Reshaping a minibinder for a Sinomonas LysR family regulator

The target is a LysR family transcriptional regulator from Sinomonas, or possibly one domain of it.

Target sequence: MSAEHWGTVGNMVHLSGIRAFVAVAKYGSTIDAAAELGFTQSAISRQVADFERYVGTNLFGRRQGGMRLNAAGRDVLPAAVEILRLADSIAARPAAQGLPAGLPKAQNLRQ

Starting minibinder: MKKSVKEKLARPFIQLFKEFLRELLEAYKNGEMDEKQAQDTAETQFNDFLEAFKRFFGGDDEEFLELLRLN

Co-folded model of the target and the binder:
């Protein structure tokens, strides 16, 4: 499995933006989502904006302070969560028996 | 969910399923799975993805198959 293969899974459809969206929905703020995911607040804010641009609509209400899902965000959330579940399932597949979740690594049987 | 948003979200969903199938085929080719294991796994995952597509994207069998054919 090549590095392009890993890039395809990791870069499919702004997976970082989907993950940021779900985290902000869960924690109610970009600051708390950033702390949970290990990113800066500005990176999380940009990732959410990129995802909103991709889907073509805002997903949060921004005028009231805090980050609350709007109607579109509530509609998107279940599908976004499922996409992340599947992406994590693929990335976490054991390489020990030869399913490369990317390139198999010699020191870690089929990582 | 608006049709345009559904279509945008369905793309990564289908790509993930196709990536899974690609990885499964490679495991079979590499001798890491036998044919029965690969077929059983593919069938189970197809059904799981189809049910998730219906549940979370509001689609049906024919829409799922059409998206697979086009992508």
């Amino acid at each position: 499995m090549s590095a392009e293969h890993w890039g395809t899974v990791g870069n499919m459809v702004h997976l970082s933006g989907i993950r940021a969206f779900v985290a902000v929905a869960k924690y109610g703020s970009t600051i708390d989502a950033a702390a949970e995911l290990g990113f800066t607040q500005s990176a999380i804010s940009r990732q959410v904006a990129d995802f909103e641009r991709y889907v073509g609509t805002n997903l949060f209400g921004r005028r009231q302070g805090g980050m609350r899902l709007n109607a579109a965000g509530r509609d998107v959330l279940p599908a976004a969560v499922e996409i992340l579940r599947l992406a994590d399932s693929i990335a976490a597949r054991p390489a020990a028996q030869g399913l490369p979740a990317g390139l198999p690594k010699a020191q870690n049987l089929r990582q | 969910m608006k049709k345009s948003v559904k279509e945008k979200l369905a793309r990564p969903f289908i790509q993930l399923f196709k990536e899974f199938l690609r990885e499964l085929l490679e495991a079979y080719k590499n001798g890491e799975m036998d044919e029965k294991q690969a077929q059983d796994t593919a069938e189970t995952q197809f059904n799981d993805f189809l049910e998730a597509f219906k549940r979370f994207f509001g689609g049906d069998d024919e829409e799922f198959l059409e998206l697979l054919r086009l992508n």

All structures and outcomes described here are computed predictions, and none has been checked at the bench.

The first trial makes the change Phe56Gly in the binder's second helix, and the calculation favors it. The phenylalanine ring rests against the target's Pro78, Ala79 and Glu82. Glycine gives up that packing but forms a backbone-to-backbone hydrogen bond with Ala79. Other contacts shuffle: the binder's Phe49, Ala52 and Arg55 gain the target's Ile90, Leu86 and Glu82, respectively, while some packing against its Val76 and Ile83 is lost. Removing the side chain probably lets the two backbones approach closely. This variant becomes the parent sequence.

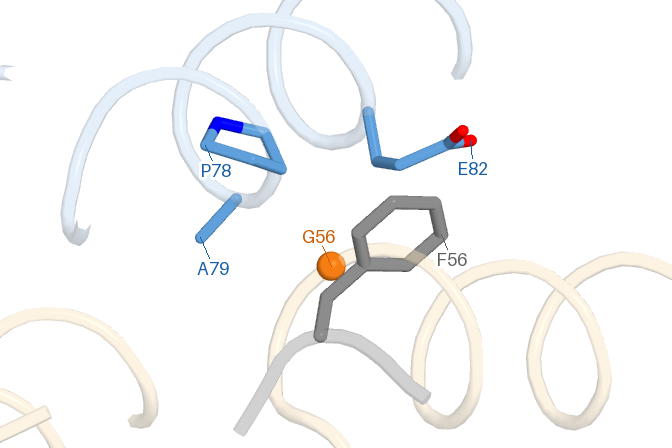
Phe56Gly beside the target's Pro78, Ala79 and Glu82, with the old side chain in gray, the new one in orange and target residues in blue. These views use one predicted model apiece and draw its polar contacts as dashes; some don't hold up in repeat predictions, and the text doesn't count them.

Asn47Asp, in the same helix, is predicted to be harmless. Neither residue keeps a steady contact with the target, so the added negative charge has no obvious partner. The parent sequence stays as it is, as it does whenever a trial only ties.

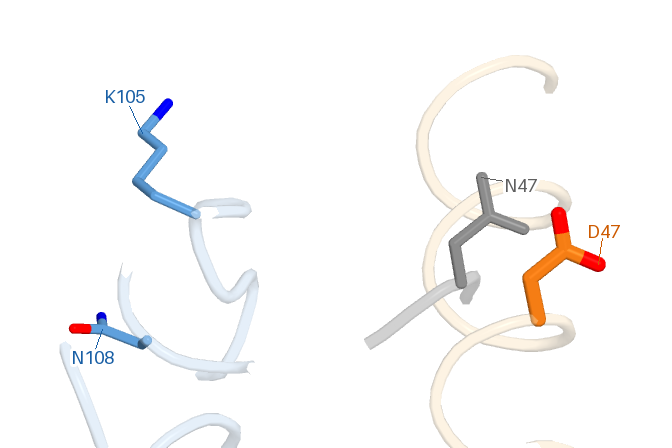
Asn47Asp with the target's Lys105 and Asn108.

Phe13Tyr, Asp48Asn and Phe49Leu together come out far behind in the prediction. Tyr13, in the binder's first helix, keeps the target's Ile83 and Leu86 and adds Glu82. On the second helix, neutral Asn48 loses aspartate's salt bridge to the target's Arg85, and the smaller Leu49 holds on to Leu86 but not Ile90. The binder also shifts. The lost charge pair, the thinner packing or a hydroxyl beside a hydrophobic patch could each be responsible, and all three changes are dropped.

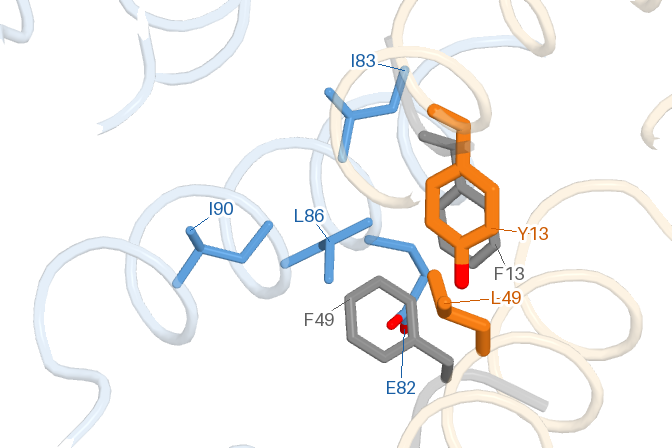
Phe13Tyr and Phe49Leu with the target's Glu82, Ile83, Leu86 and Ile90.

Gln37Glu leaves the prediction about level. The glutamine, in the binder's second helix, only grazes the target's Pro100, and the glutamate finds no lasting contact, so little seems to be at stake.

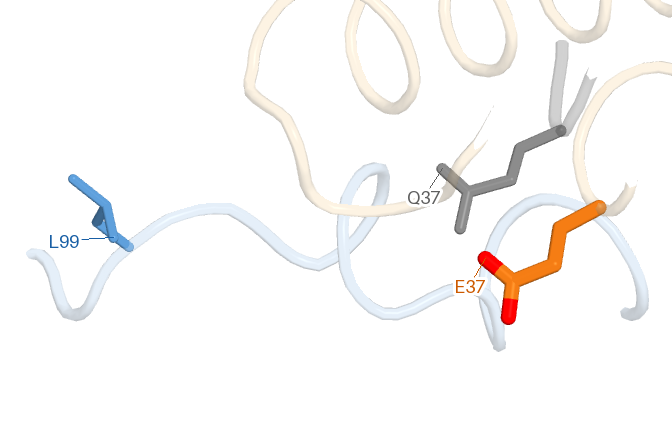
Gln37Glu with the target's Leu99.

The next trial, Asp40Ala, is expected to have little effect on affinity. Neither side chain at this second-helix position steadily engages the target. The binder moves and its Pro12 leaves the target's Ile18, at no evident cost.

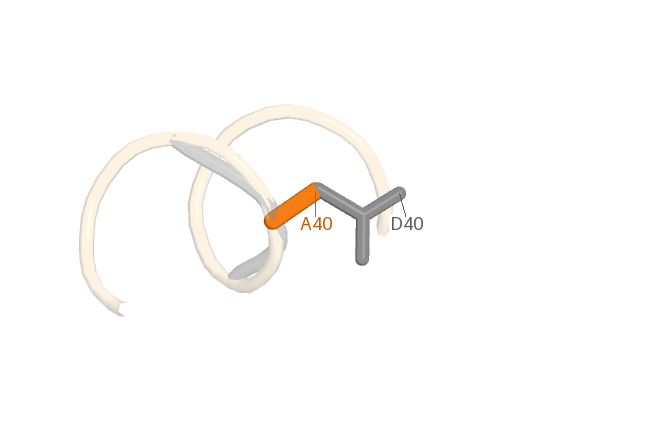
Asp40Ala, with the old binder laid onto the new pose and no target residue close enough to draw.

With Glu23Ser, the calculation shows no real preference. The glutamate, in the binder's first helix, brushes the target's Ile90, whereas serine hydrogen-bonds to its Arg93. A new hydrogen bond need not pay off, perhaps because water can satisfy the same groups at the edge of an interface.

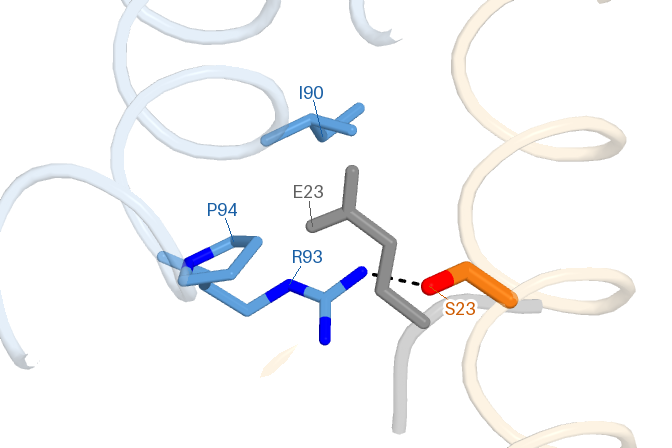
Glu23Ser with the target's Ile90, Arg93 and Pro94.

Arg55Lys is predicted to be harmless. Both residues lie against the target's Glu82 from the binder's second helix and form a salt bridge with it. Lysine also avoids arginine's close approach to the like-charged Arg85 of the target, without a clear benefit. Either long, positive side chain appears to serve.

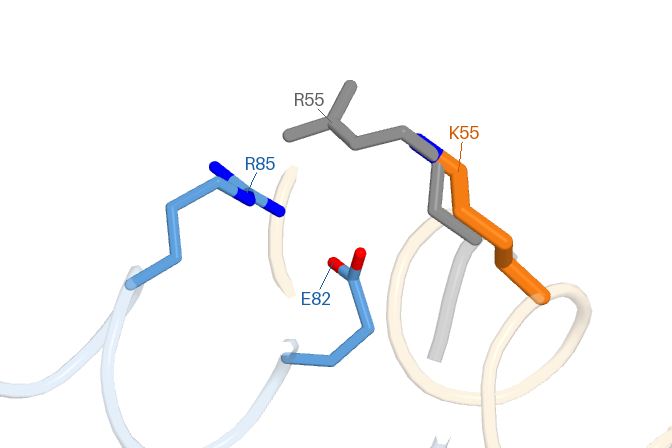
Arg55Lys with the target's Glu82 and Arg85.

The combination of Lys8Arg, Glu43Asp and Arg55Leu is disfavored by the calculation. Arg8, in the binder's first helix, preserves lysine's hydrogen bonds to the target's Tyr54 and its packing with Tyr54 and Val55. Asp43 makes only glancing contact with the target's tail, where glutamate had nothing steady. Leu55, however, loses both the packing and the salt bridge with the target's Glu82 and merely skims Pro78. That loss is the likeliest cause, though the changes come together and the pose shifts too.

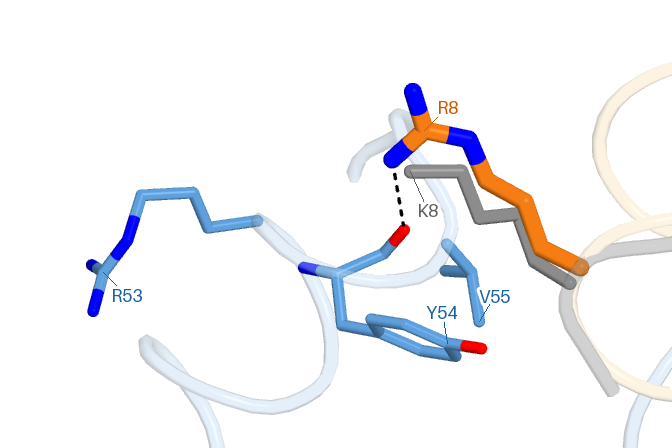
Lys8Arg with the target's Arg53, Tyr54 and Val55.

Phe13Leu, Gln37Glu and Gly56Tyr, made at once, are expected to reduce affinity. The binder's Leu13 still reaches the target's Ile83 but no longer Leu86. Tyr56 puts a ring back against the target's Pro78, Ala79 and Glu82, and the backbone hydrogen bond disappears, along with some of the packing that came with glycine. Since Gln37Glu was neutral alone, suspicion falls on the other two changes.

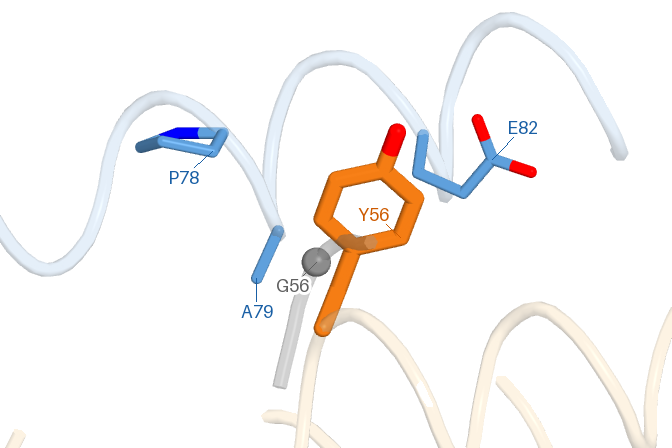
Gly56Tyr with the target's Pro78, Ala79 and Glu82.

Leu16Met comes out roughly even in the prediction. From the binder's first helix, leucine contacts the target's Ile83, Ala87 and Ile90. Methionine keeps Ala87 and trades the isoleucines for Trp6 as the binder repositions. A flexible hydrophobic side chain can apparently find comparable packing here.

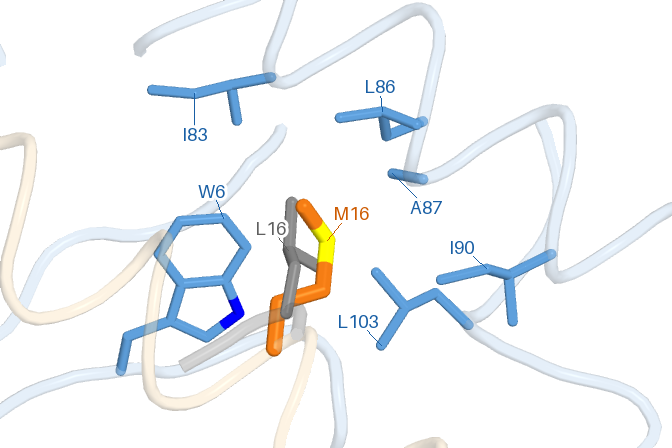
Leu16Met with the target's Trp6, Ile83, Leu86, Ala87, Ile90 and Leu103.

The calculation is indifferent to Met33Ile. This position lies in the loop between the binder's first two helices, and neither residue has a persistent contact with the target.

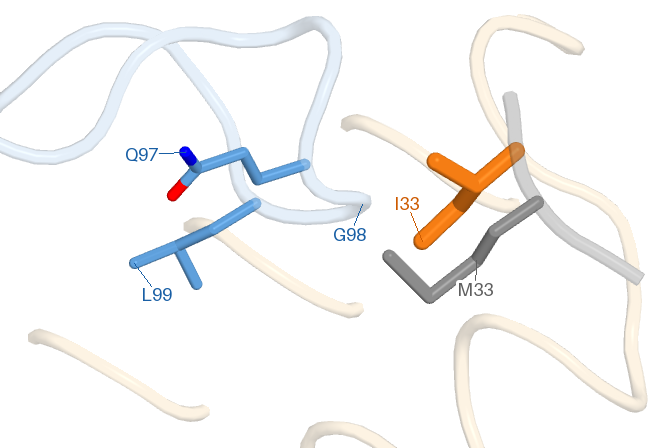
Met33Ile with the target's Gln97, Gly98 and Leu99.

Arg11Asn, Asp40Thr and Glu51Pro are jointly predicted to be harmful. The binder's Arg11 lightly touches the target's Asn11 and Tyr54, and its replacement is just as loosely placed near Met12 and Tyr54. Positions 40 and 51 have no steady contacts before or after, so direct contacts do not explain the result. One possibility is that proline, which cannot donate a backbone hydrogen bond, distorts the second helix close to binder residues 55 to 57. The pose does shift.

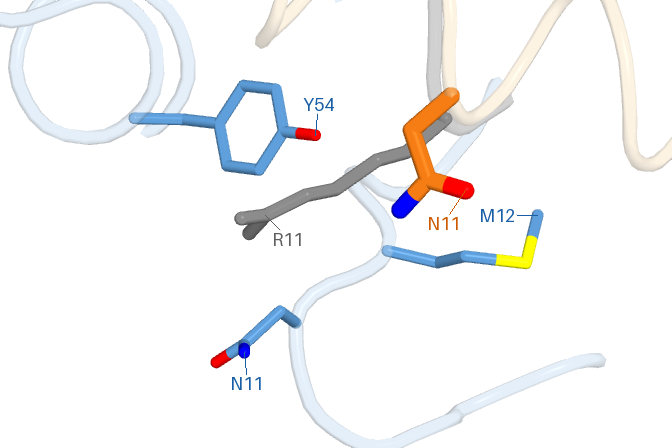
Arg11Asn with the target's Asn11, Met12 and Tyr54.

A trial of Lys8Arg, Arg11Lys and Gln15Ala, all in the binder's first helix, is expected to leave affinity much as it is. Arg8 again reproduces lysine's contacts with the target's Tyr54 and Val55, even as the pose moves. Positions 11 and 15 only skim the target before and after. This suggests that Lys8Arg was not the problem in its earlier combination.

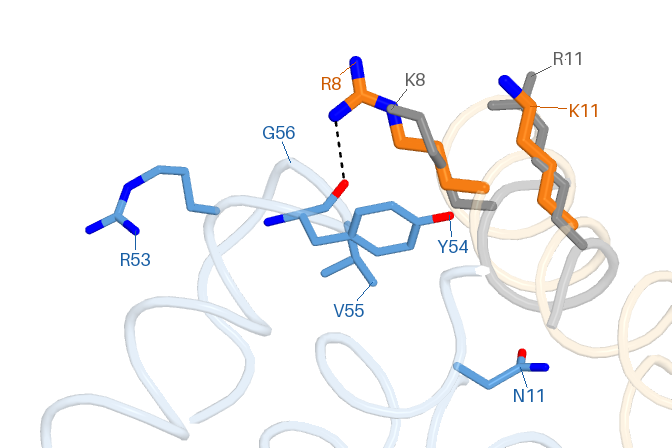
Lys8Arg and Arg11Lys with the target's Asn11, Arg53, Tyr54, Val55 and Gly56.

Gln15Ser is neither favored nor disfavored by the calculation. Serine turns a faint contact with the target's Asn11 into a hydrogen bond, while the binder's Pro12 loses the target's Ile18. As at position 23, a new hydrogen bond brings no net gain.

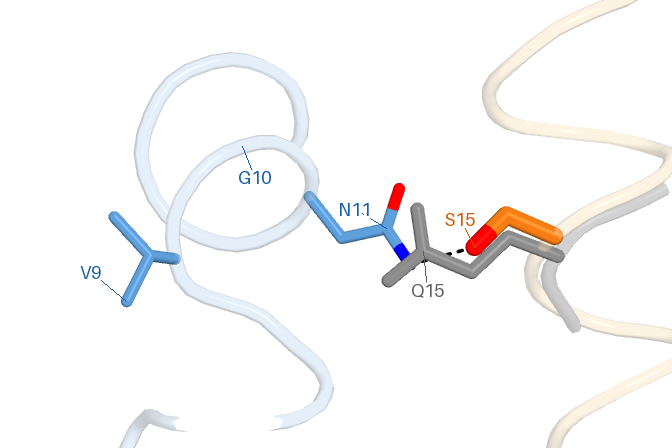
Gln15Ser with the target's Val9, Gly10 and Asn11.

Gly56Leu is predicted to be very harmful. Like the two aromatic residues before it, leucine sits against the target's Pro78, Ala79 and Glu82 and lacks the backbone hydrogen bond. The binder is displaced, its Leu9 leaving the target's Val55 and its Asp48 losing the salt bridge to Arg85. Made alone, this change is the clearest sign that bulk at position 56 gets in the way, even when it appears to add packing.

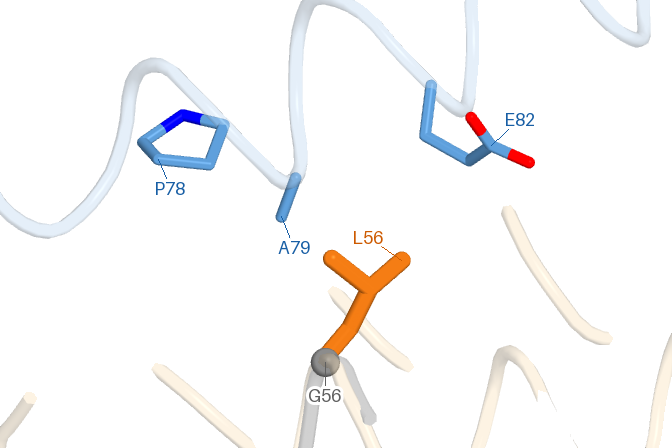
Gly56Leu with the target's Pro78, Ala79 and Glu82, the old binder laid onto the new pose.

Pro12Ile, Phe20Lys and Ala52Gly together come out ahead in the prediction. In the binder's first helix, Pro12 contacts the target's Ile18, whereas Ile12 nestles among His14, Tyr54 and Ile83 and should suit a helical backbone better. Lys20 retains phenylalanine's contact with the target's Ile90, presumably through its hydrocarbon stem, and adds a hydrogen bond to the backbone of Ser89. In the second helix, Gly52 gives up alanine's packing with the target's Glu82 and Leu86.

The binder resettles, with its Met1, Val5 and Leu9 gaining the target's Val76, Val55 and Ile83, respectively, while its Lys8 leaves Val55 and its Phe49 leaves Ile90. No single change can take the credit, and all three enter the parent sequence.

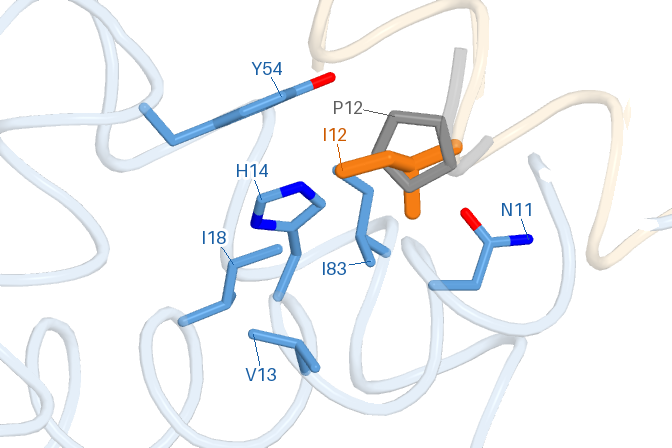
Pro12Ile with the target's Asn11, Val13, His14, Ile18, Tyr54 and Ile83.

Phe17Glu, Glu19Ala and Phe57Asp, as a set, are strongly disfavored by the calculation. In the parent sequence, Phe17 grazes the target's Leu86, Glu19 lies against Ile90 and forms a salt bridge with Arg93, and Phe57 covers Ala79 and Ile83. The variant cannot be placed on the target with confidence, so its contacts are unknown. Putting acids in hydrophobic surroundings may upset the interface or the binder's own fold, and alanine cannot make the salt bridge. The changes are discarded.

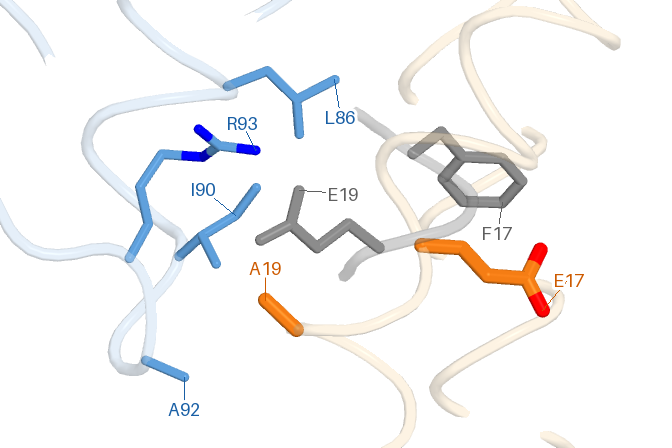
Glu19Ala and Phe17Glu with the target's Leu86, Ile90, Ala92 and Arg93, the variant laid onto the earlier design's pose.

The best design overall carries Pro12Ile, Phe20Lys, Ala52Gly and Phe56Gly. It comes out far ahead of the starting minibinder in the prediction, with a confidently modelled interface.

Final sequence: MKKSVKEKLARIFIQLFKEKLRELLEAYKNGEMDEKQAQDTAETQFNDFLEGFKRGFGGDDEEFLELLRLN

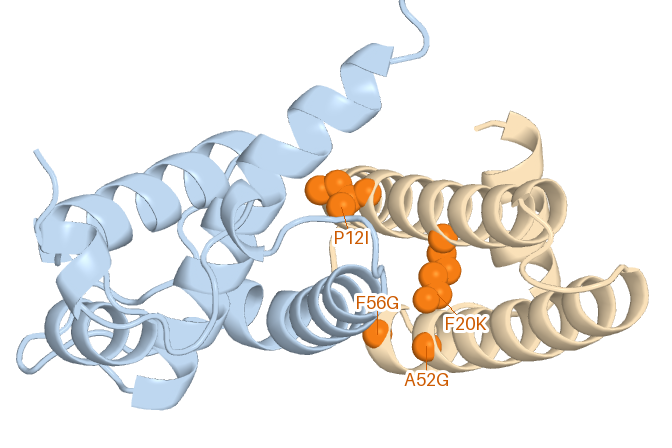
The final complex, with the target in pale blue, the binder in pale orange and the side chains that differ from the start as orange spheres.

Against this target, the predictions favor hydrophobic cover for the helical face running through Val76, Ala79, Ile83, Leu86 and Ala87 to Ile90, and for nearby Phe51, Tyr54 and Val55. The binder supplies it with Met1, Val5, Leu9, Ile12, Leu16 and phenylalanines at 13, 49 and 57. The best-supported preference is glycine at binder position 56, whose backbone bonds to the target's Ala79.

Around that core, the predictions favor lysine or arginine at binder position 55 for the target's Glu82, and at position 8 beside its Tyr54. Acids at binder positions 19 and 48, for the target's Arg93 and Arg85, and lysine at 20, for its Ser89 backbone, also look useful, though the evidence comes from combined changes. Binder positions 15, 23, 33, 37, 40 and 47 tolerate substitutions without gaining from them. The calculations argue most clearly against bulk at position 56 and, less directly, against broken salt bridges, smaller or charged replacements for the phenylalanines at 13, 17, 49 and 57, and proline within the binding helices.